Designing an antibody against a Methylosinus plasmid stabilization protein

A lone cysteine sits on a helix of our target, the plasmid stabilization protein from Methylosinus, with hydrophobic side chains and acidic ones nearby. What should an antibody offer such a surface? Every structure and binding outcome here is a computed prediction, and none has been measured.

The target sequence is: MARLVVTKLAEADLAGILAGVASEAGVGTAEKYCARFESFFDRLSVYPESYPTRPSLGSHIRVGVVFPYLVIYRHDAAEDMIGVLRILHGRRDITRDLLRA

The starting antibody Fv is: VH: EVQLQESGPSLVKPSQTLSLTCSVTGDGLPPFSWSWIRKFPGNKLEYMGYIDFMGFAKYHPSLKSRISITRDTSKNQYYLQLNSVTTEDTATYYCARMSSDYWGQGTSVTVSS VL: DIVLTQSPATLSVTPGDSVSLSCRASQSVDDNLHWYQQKSHESPRLLIKYASPRLSGIPSRFSGSGSGTDFTLSINSVETEDFGMYFCQQAEPTPPTFGGGTKLEIK

Here is the predicted structure of the unmutated complex.
């Protein structure tokens, strides 16, 4: 089970997403998304390489999905660590600059 | 490394409120969910509830009328309050990250007059 | 609530024996079943998550299998440090629930 670390930038992404969902669709819907992200992180820790690599974004970068959001992460197999770098809406154009901490 | 430590009274009188604190080091509370679990005499485990990274708490239905789980992210602590305790609430109380990969040492609480 | 029924309640064995511990769910939990060990005066230790993957540092003599309602924890050639309580847990659907436990003790 890999150690999962969420960067400050990804944490802010997630907080912004959930606050927006609560505002637009209500607290109950935001709670459902909280549960979906928690389940996603939990399962990712057990299966860190279950999503495809995206080499254009950087070495060992992978992209997971909690529809409609993308979870941009890296897996360091040598250290058995996952770094969650960004969480962005799937319509957003994803570039290397968006992954900078 | 992530570490959790429970703190609070070891003895509480019936009808009083049990209040426990979990102090977390190594990671911040967001973006994770954090749980309270207790072990009764006789080795029975009960999942009491959790607080998610937005601060919404979910409770076991049997406890819903008397349980409260809250947090203070600036102190990196989360809390259990259990109202109107009886001797049947005597247990070892654990805090744990919801992924179950990190647990506190547990704190023994006796409810006795 | 999902009821997890563990059997047997107690399993008495000699070191070197191989054993299987059962956990049965009252309804399907797919693969969302986890196994814990708890020794006296210690916190629970997660062994296996999602029915079969072992956590880092868990000896290979531990294995999990099953899906849906019937799950098994197997210990191939029990060692003296393996004695203690074993619990299964499901985390979805809510609320999370634990099984009643199996005590693994020396014969």
């Amino acid at each position: 089970m890999a150690r999962l670390v969420v960067t400050k930038l990804a944490e802010a992404d997630l907080a912004g997403i959930l606050a927006g969902v609560a505002s637009e669709a209500g607290v109950g819907t935001a709670e459902k998304y909280c549960a979906r992200f928690e389940s996603f992180f939990d399962r990712l820790s057990v299966y860190p390489e279950s999503y495809p690599t995206r080499p254009s974004l950087g070495s060992h970068i992978r992209v997971g999905v909690v529809f409609p959001y993308l979870v941009i992460y890296r897996h360091d197999a040598a250290e058995d660590m996952i770094g969650v770098l960004r969480i962005l809406h799937g319509r957003r154009d994803i570039t290397r600059d968006l992954l900078r901490a | 490394e992530v570490q959790l430590q429970e703190s609070g009274p070891s003895l509480v009188k019936p009808s009083q409120t049990l209040s426990l604190t979990c102090s977390v080091t190594g990671d911040g509370l967001p973006p994770f969910s954090w749980s309270w679990i207790r072990k009764f005499p006789g080795n029975k485990l009960e999942y009491m509830g959790y607080i998610d990274f937005m601060g919404f708490a979910k409770y076991h239905p049997s406890l819903k009328s008397r349980i409260s789980i809250t947090r203070d992210t600036s102190k990196n602590q989360y809390y259990l309050q259990l109202n109107s305790v009886t001797t049947e609430d005597t247990a070892t109380y654990y805090c744990a990250r919801m992924s179950s990969d990190y647990w506190g040492q547990g704190t023994s609480v006796t409810v006795s007059s | 609530d999902i009821v997890l029924t563990q059997s047997p309640a107690t399993l008495s064995v000699t070191p070197g024996d191989s054993v299987s511990l059962s956990c049965r769910a009252s309804q399907s939990v797919d693969d969302n079943l986890h196994w814990y060990q708890q020794k006296s005066h210690e916190s629970p230790r997660l062994l296996i998550k999602y029915a079969s993957p072992r956590l880092s540092g868990i000896p290979s003599r531990f294995s999990g299998s099953g899906s849906g309602t019937d799950f098994t924890l197997s210990i191939n050639s029990v060692e003296t440090e393996d004695f203690g309580m074993y619990f299964c847990q499901q985390a979805e659907p809510t609320p999370p629930t634990f099984g009643g436990g199996t005590k693994l003790e020396i014969k």

Binder residues are marked HC for the heavy chain or LC for the light, and numbering runs sequentially along each chain instead of following an antibody scheme. Each trial modifies the best design so far, the incumbent, and is judged against it.

With LC S52K, is binding tightened or loosened? Seemingly neither, says the prediction. This CDR-L2 position makes no lasting contact as serine or as lysine, so the new charge finds no partner. HC M98 settles against target E38 elsewhere, but the starting design remains the incumbent.

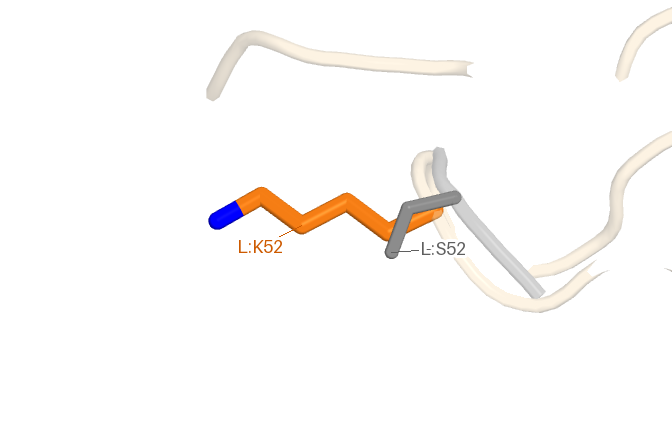
LC S52K is shown with the old side chain gray and the new one orange; target residues, blue in close-ups, are too distant to appear here. Throughout, dashed lines are the polar contacts of just the one model drawn; only those that persist from model to model count as bonds in the text.

Does HC M98Q/LC Y50H weaken or strengthen the association? It is predicted to weaken it, and we discard it. In CDR-H3, glutamine loses methionine's glancing touch on target E38. In CDR-L2, histidine hydrogen-bonds to target D42 and R43 but gives up tyrosine's packing against D42, R43 and V46. That lost packing is a plausible cause, though the replacements are not separated.

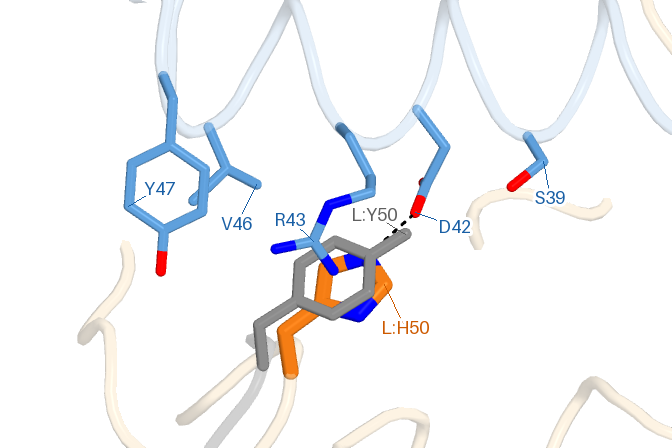
LC Y50H is shown with target S39, D42, R43, V46 and Y47.

Does LC K49H leave binding unchanged? No, predicted binding falls sharply, so the lysine stays. This framework residue forms a salt bridge with target D42 and rests against V46. Histidine, shorter and mostly uncharged, probably cannot sustain the bridge, but the variant has no reliable modelled pose, so its contacts are uncertain.

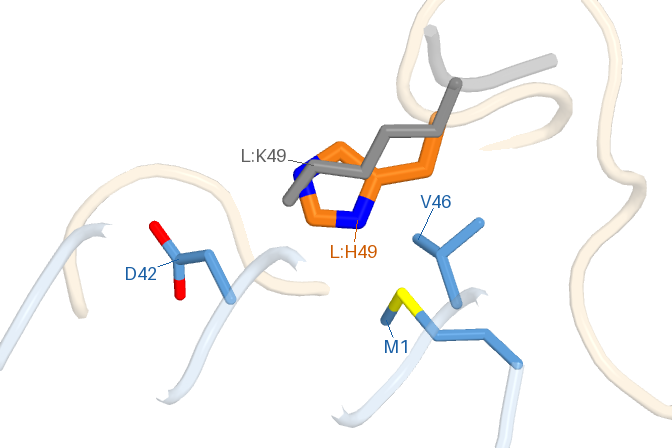
LC K49H is shown with target M1, D42 and V46.

Would passing over HC P31V mean missing a better binder? Yes, it is predicted to bind better and becomes the incumbent. Proline in CDR-H1 touches only target V6, whereas valine also reaches L14 and F41, suggesting a fuller fit to this hydrophobic patch. Meanwhile HC F32 gains contact with target E38, and HC D101 leaves target M1.

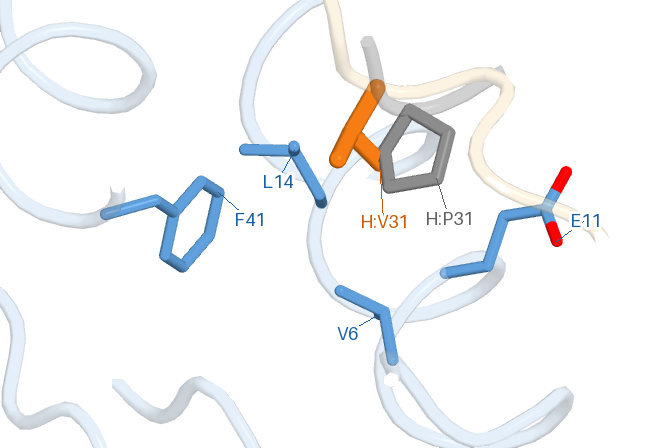
HC P31V is shown with target V6, E11, L14 and F41.

Would one anticipate stronger or weaker binding from HC F53Y/F56I? Stronger binding is predicted, and both CDR-H2 replacements are carried forward. Tyrosine keeps the ring against target L14 and L18 while trading E11 and A15 for C34. Isoleucine lies against target E31, where phenylalanine met V27. The loop may sit better across these helices, but neither replacement can claim the credit alone.

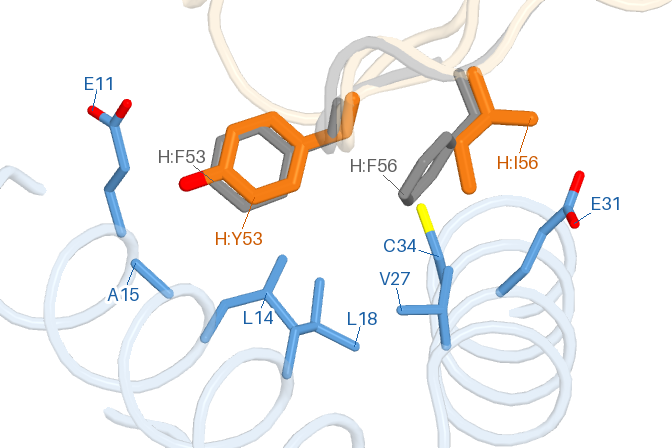
HC F53Y/F56I is shown with target E11, L14, A15, L18, V27, E31 and C34.

What is the effect of HC L29N/D52N on predicted binding? Positive, and this becomes the incumbent. In CDR-H1, asparagine meets target V6, where leucine had no stable contact. In CDR-H2, the other asparagine stays against target C34 while removing a negative charge near E31. Added contact, relieved repulsion or both could explain the gain.

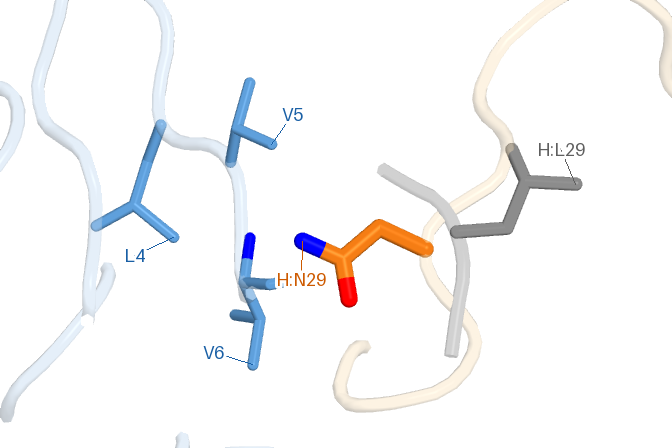
HC L29N is shown with target L4, V5 and V6.

Does HC S99H/LC L55I tighten or loosen binding? Neither, by the look of the model, so the incumbent holds. Histidine in CDR-H3 leans on target E38 and D42, where serine only grazed D42, and isoleucine in CDR-L2 preserves the contact with target M1. Extra contact need not bring extra benefit.

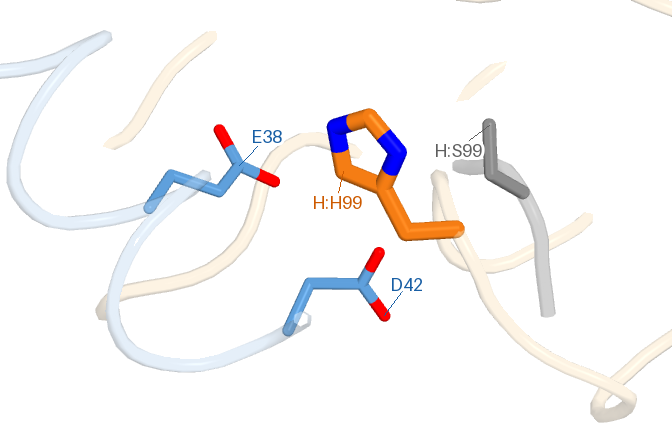
HC S99H is shown with target E38 and D42.

Does HC S33D/LC L55F strengthen or weaken the association? It weakens it greatly in the prediction and is rejected. The CDR-H1 serine holds target E38 through backbone and side-chain hydrogen bonds. Aspartate loses these and sets one negative charge beside another, while HC V31 loses target F41 and HC F32 loses target L4. Since LC F55 still meets target M1, the aspartate is the likelier cause.

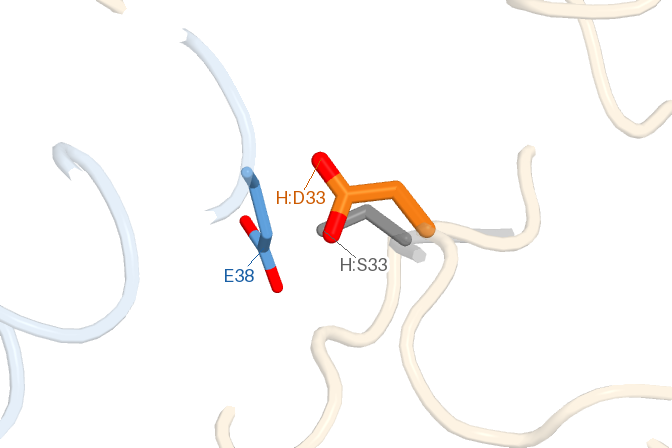
HC S33D is shown with target E38.

Is binding unchanged by HC D27F/LC Y50L? Yes, it is predicted to be much the same, and neither is adopted. In CDR-H1, phenylalanine rests on target V5, where aspartate only brushed R3 and V5. Leucine gives up tyrosine's hydrogen bond and packing with target D42 but retains R43 and V46. HC M54 also picks up target L18.

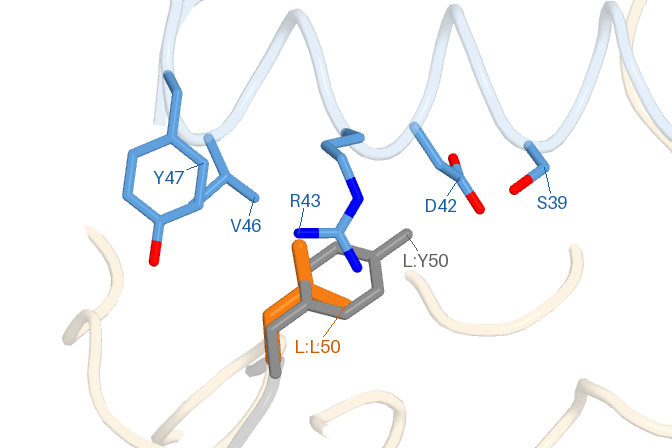
LC Y50L is shown with target S39, D42, R43, V46 and Y47.

Would dropping HC N29D/Y53L cost us a better binder? No, predicted binding declines, so out it goes. Aspartate merely skims target L4, V5 and V6, where asparagine sat against V6. Leucine keeps target L18 and C34 but misses E11 and L14, both touched by the incumbent's tyrosine. Either loss could matter.

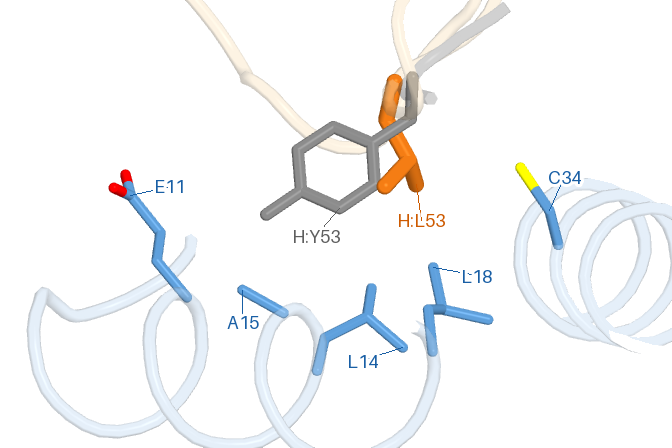
HC Y53L is shown with target E11, L14, A15, L18 and C34.

Should we expect HC Y53F/LC P93D to bind better or less well than the incumbent? Comparable binding is expected, so nothing is carried forward. Phenylalanine keeps target E11, L14 and L18 and exchanges C34 for A15, while HC M54 gains target L18. The CDR-L3 position has no settled contact before or after. The tyrosine hydroxyl appears dispensable.

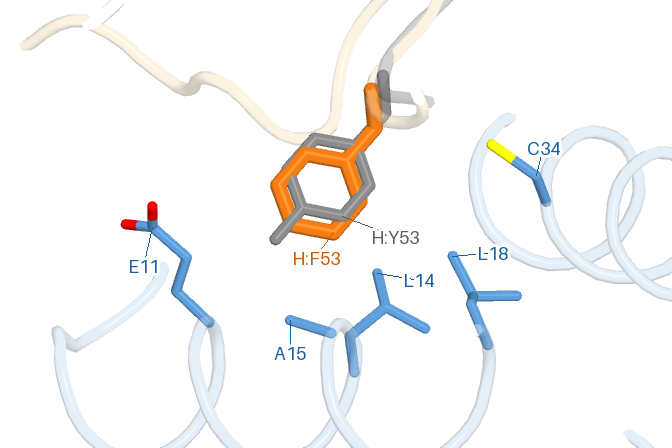
HC Y53F is shown with target E11, L14, A15, L18 and C34.

What is the predicted effect of HC V31P/LC D30G? Neutral, and the incumbent stands. Proline now reaches target L14 and F41, though not V6, so valine's earlier advantage may depend on its surroundings. The loop's other contacts shift: HC N29 trades target V6 for a hydrogen bond to E11, HC P30 loses target E11, and HC F32 trades target L4 for D42. The CDR-L1 position makes no consistent contact either way.

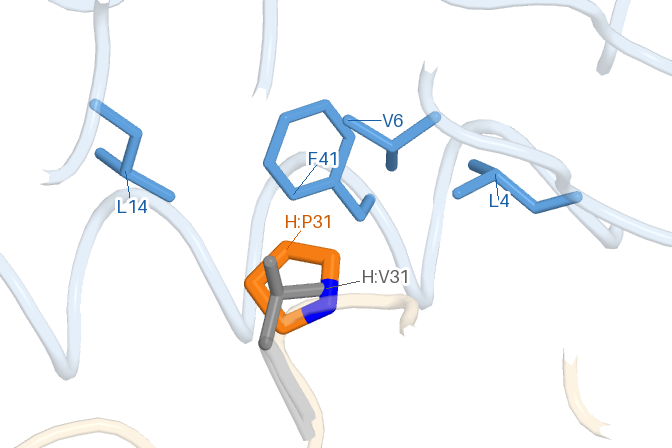
HC V31P is shown with target L4, V6, L14 and F41.

With HC S33N/LC K49Y, is binding tighter or looser? Far looser, the model says, and we reject the pair. Asparagine still hydrogen-bonds to target E38, but the backbone bond is gone. Tyrosine keeps lysine's packing against target M1 and V46 and bonds to the M1 backbone, yet forfeits the D42 salt bridge. The new contacts apparently cannot make up for those lost.

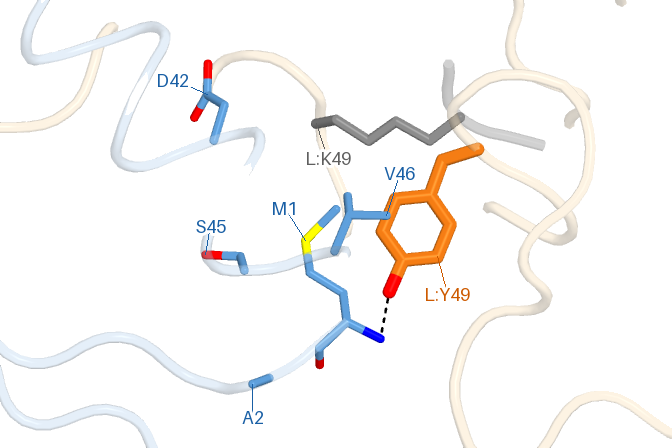
LC K49Y is shown with target M1, A2, D42, S45 and V46.

Does HC Y53F/K58L weaken or strengthen the association? It is predicted to do neither, leaving the incumbent in place. Phenylalanine again swaps target C34 for A15, and HC M54 gains target L18. Leucine removes the CDR-H2 salt bridge to target E31, which suggests that this bridge is either expendable or compensated here.

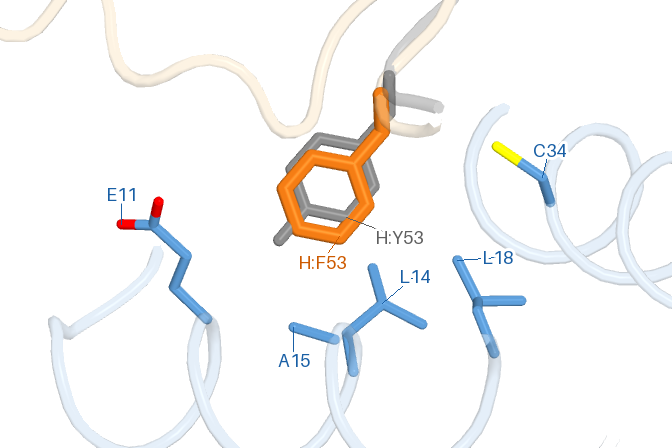
HC Y53F is shown among target E11, L14, A15, L18 and C34.

Does HC F32L/Y53W leave binding as it was? No, modelled binding goes down, and the pair is set aside. Leucine in CDR-H1 loses phenylalanine's hold on target L4 and F41 and scarcely reaches E38. Tryptophan covers target L14, A15 and L18 but leaves E11 and C34. HC N29 also loses target V6, while HC M54 gains target L18. The bulkier ring may disturb the fit, but we cannot apportion the loss.

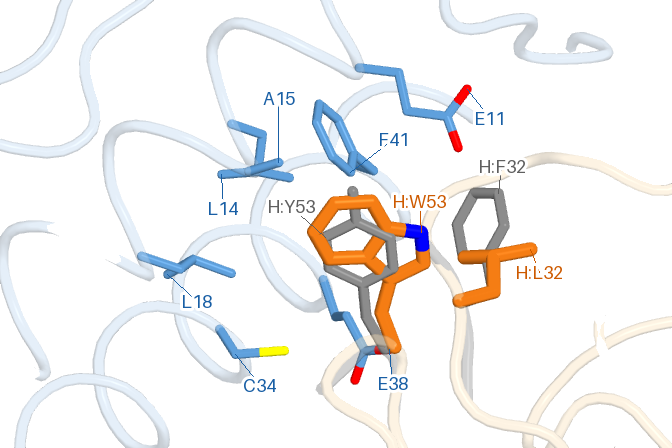
HC F32L/Y53W is shown with target E11, L14, A15, L18, C34, E38 and F41.

Would leaving out HC F32T/M54L mean missing a better binder? No, it is predicted to bind about the same, so we keep the incumbent. Threonine also loses target L4 and F41, and HC V31 loses target V6. However, leucine in CDR-H2 adds target L18 to A30, E31 and C34. HC G28 forms a backbone-to-backbone hydrogen bond with target V6, and HC N29 and P30 gain target L4 and V6 respectively. These gains may offset the missing ring.

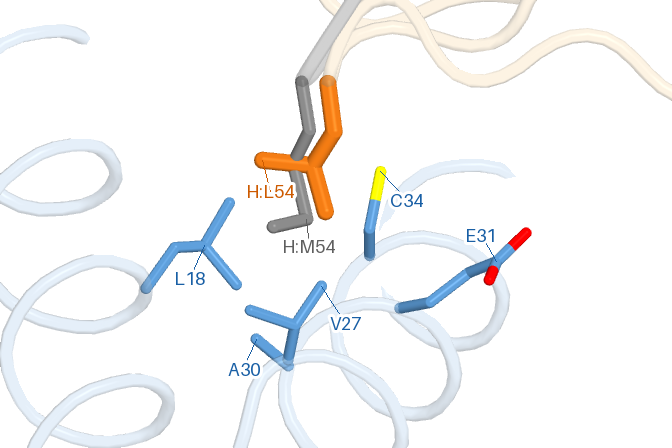
HC M54L is shown with target L18, V27, A30, E31 and C34.

Would one anticipate LC Y50L alone to bind better or worse? Similar binding is predicted, and tyrosine stays. Leucine lies against target R43 and V46 without engaging D42. Tyrosine's hydrogen bond therefore seems optional, and the comparison with histidine suggests that packing matters more.

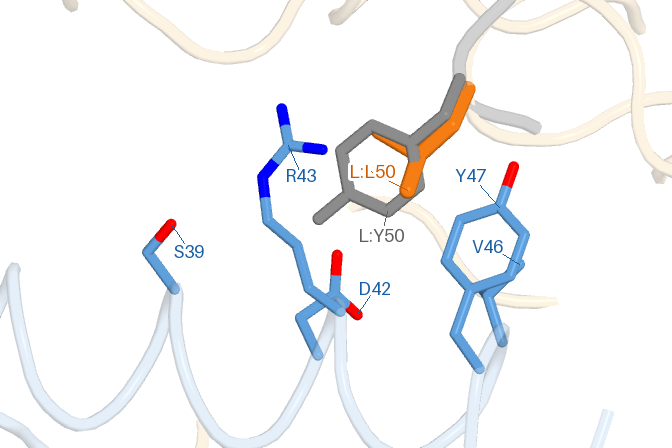
LC Y50L is shown beside target S39, D42, R43, V46 and Y47.

What, is the computed effect of HC S33L/LC D31N on binding? Negative, so neither is kept. Leucine touches target E38 without serine's hydrogen bonds, and asparagine in CDR-L1 reduces a salt bridge with target R43 to a hydrogen bond. HC N29 and F32 also lose target V6 and F41 respectively. Weaker polar pairing on either chain could be responsible.

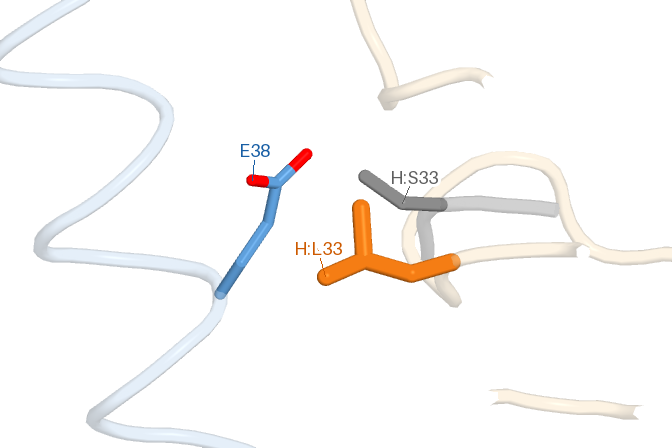
HC S33L is shown with target E38.

The best design overall carries HC L29N/P31V/D52N/F53Y/F56I with an unchanged light chain. It is predicted to bind far better than the start, and its interface is modelled with confidence.

Its sequence is: VH: EVQLQESGPSLVKPSQTLSLTCSVTGDGNPVFSWSWIRKFPGNKLEYMGYINYMGIAKYHPSLKSRISITRDTSKNQYYLQLNSVTTEDTATYYCARMSSDYWGQGTSVTVSS VL: DIVLTQSPATLSVTPGDSVSLSCRASQSVDDNLHWYQQKSHESPRLLIKYASPRLSGIPSRFSGSGSGTDFTLSINSVETEDFGMYFCQQAEPTPPTFGGGTKLEIK

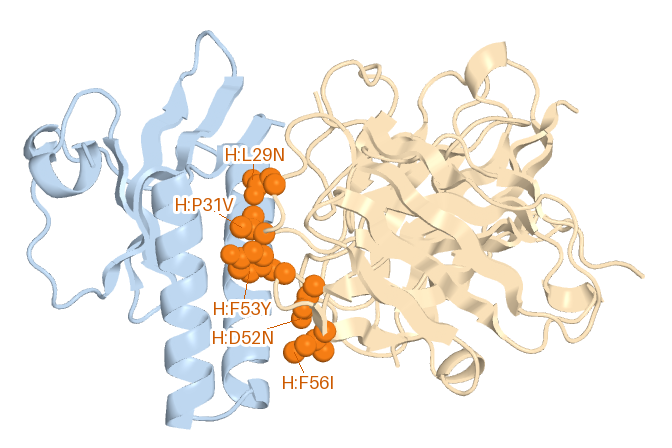
The final complex is shown with the target pale blue, the binder pale orange and the side chains that differ from the start as orange spheres.

So what does this target want? The predictions favor lysine at LC 49, paired with target D42, and a small hydrogen-bonding serine at HC 33, facing target E38. Every variant that replaces either fares worse, although only the lysine is tested alone. Aspartate at LC 31, opposite target R43, may also be worth keeping, while the salt bridge from HC 58 looks negotiable.

Around these anchors, the predictions favor a compact hydrophobic residue such as valine at HC 31 for target L14 and F41, tyrosine or phenylalanine at HC 53 for target L14 and L18, and tyrosine or leucine at LC 50 for target R43 and V46. Asparagines at HC 29 and 52 and isoleucine at HC 56 belong to favorable pairs. With the caution that paired replacements demand, the predictions argue against leucine or tryptophan at HC 53, histidine at LC 50, and negative charges beside target E31 or E38.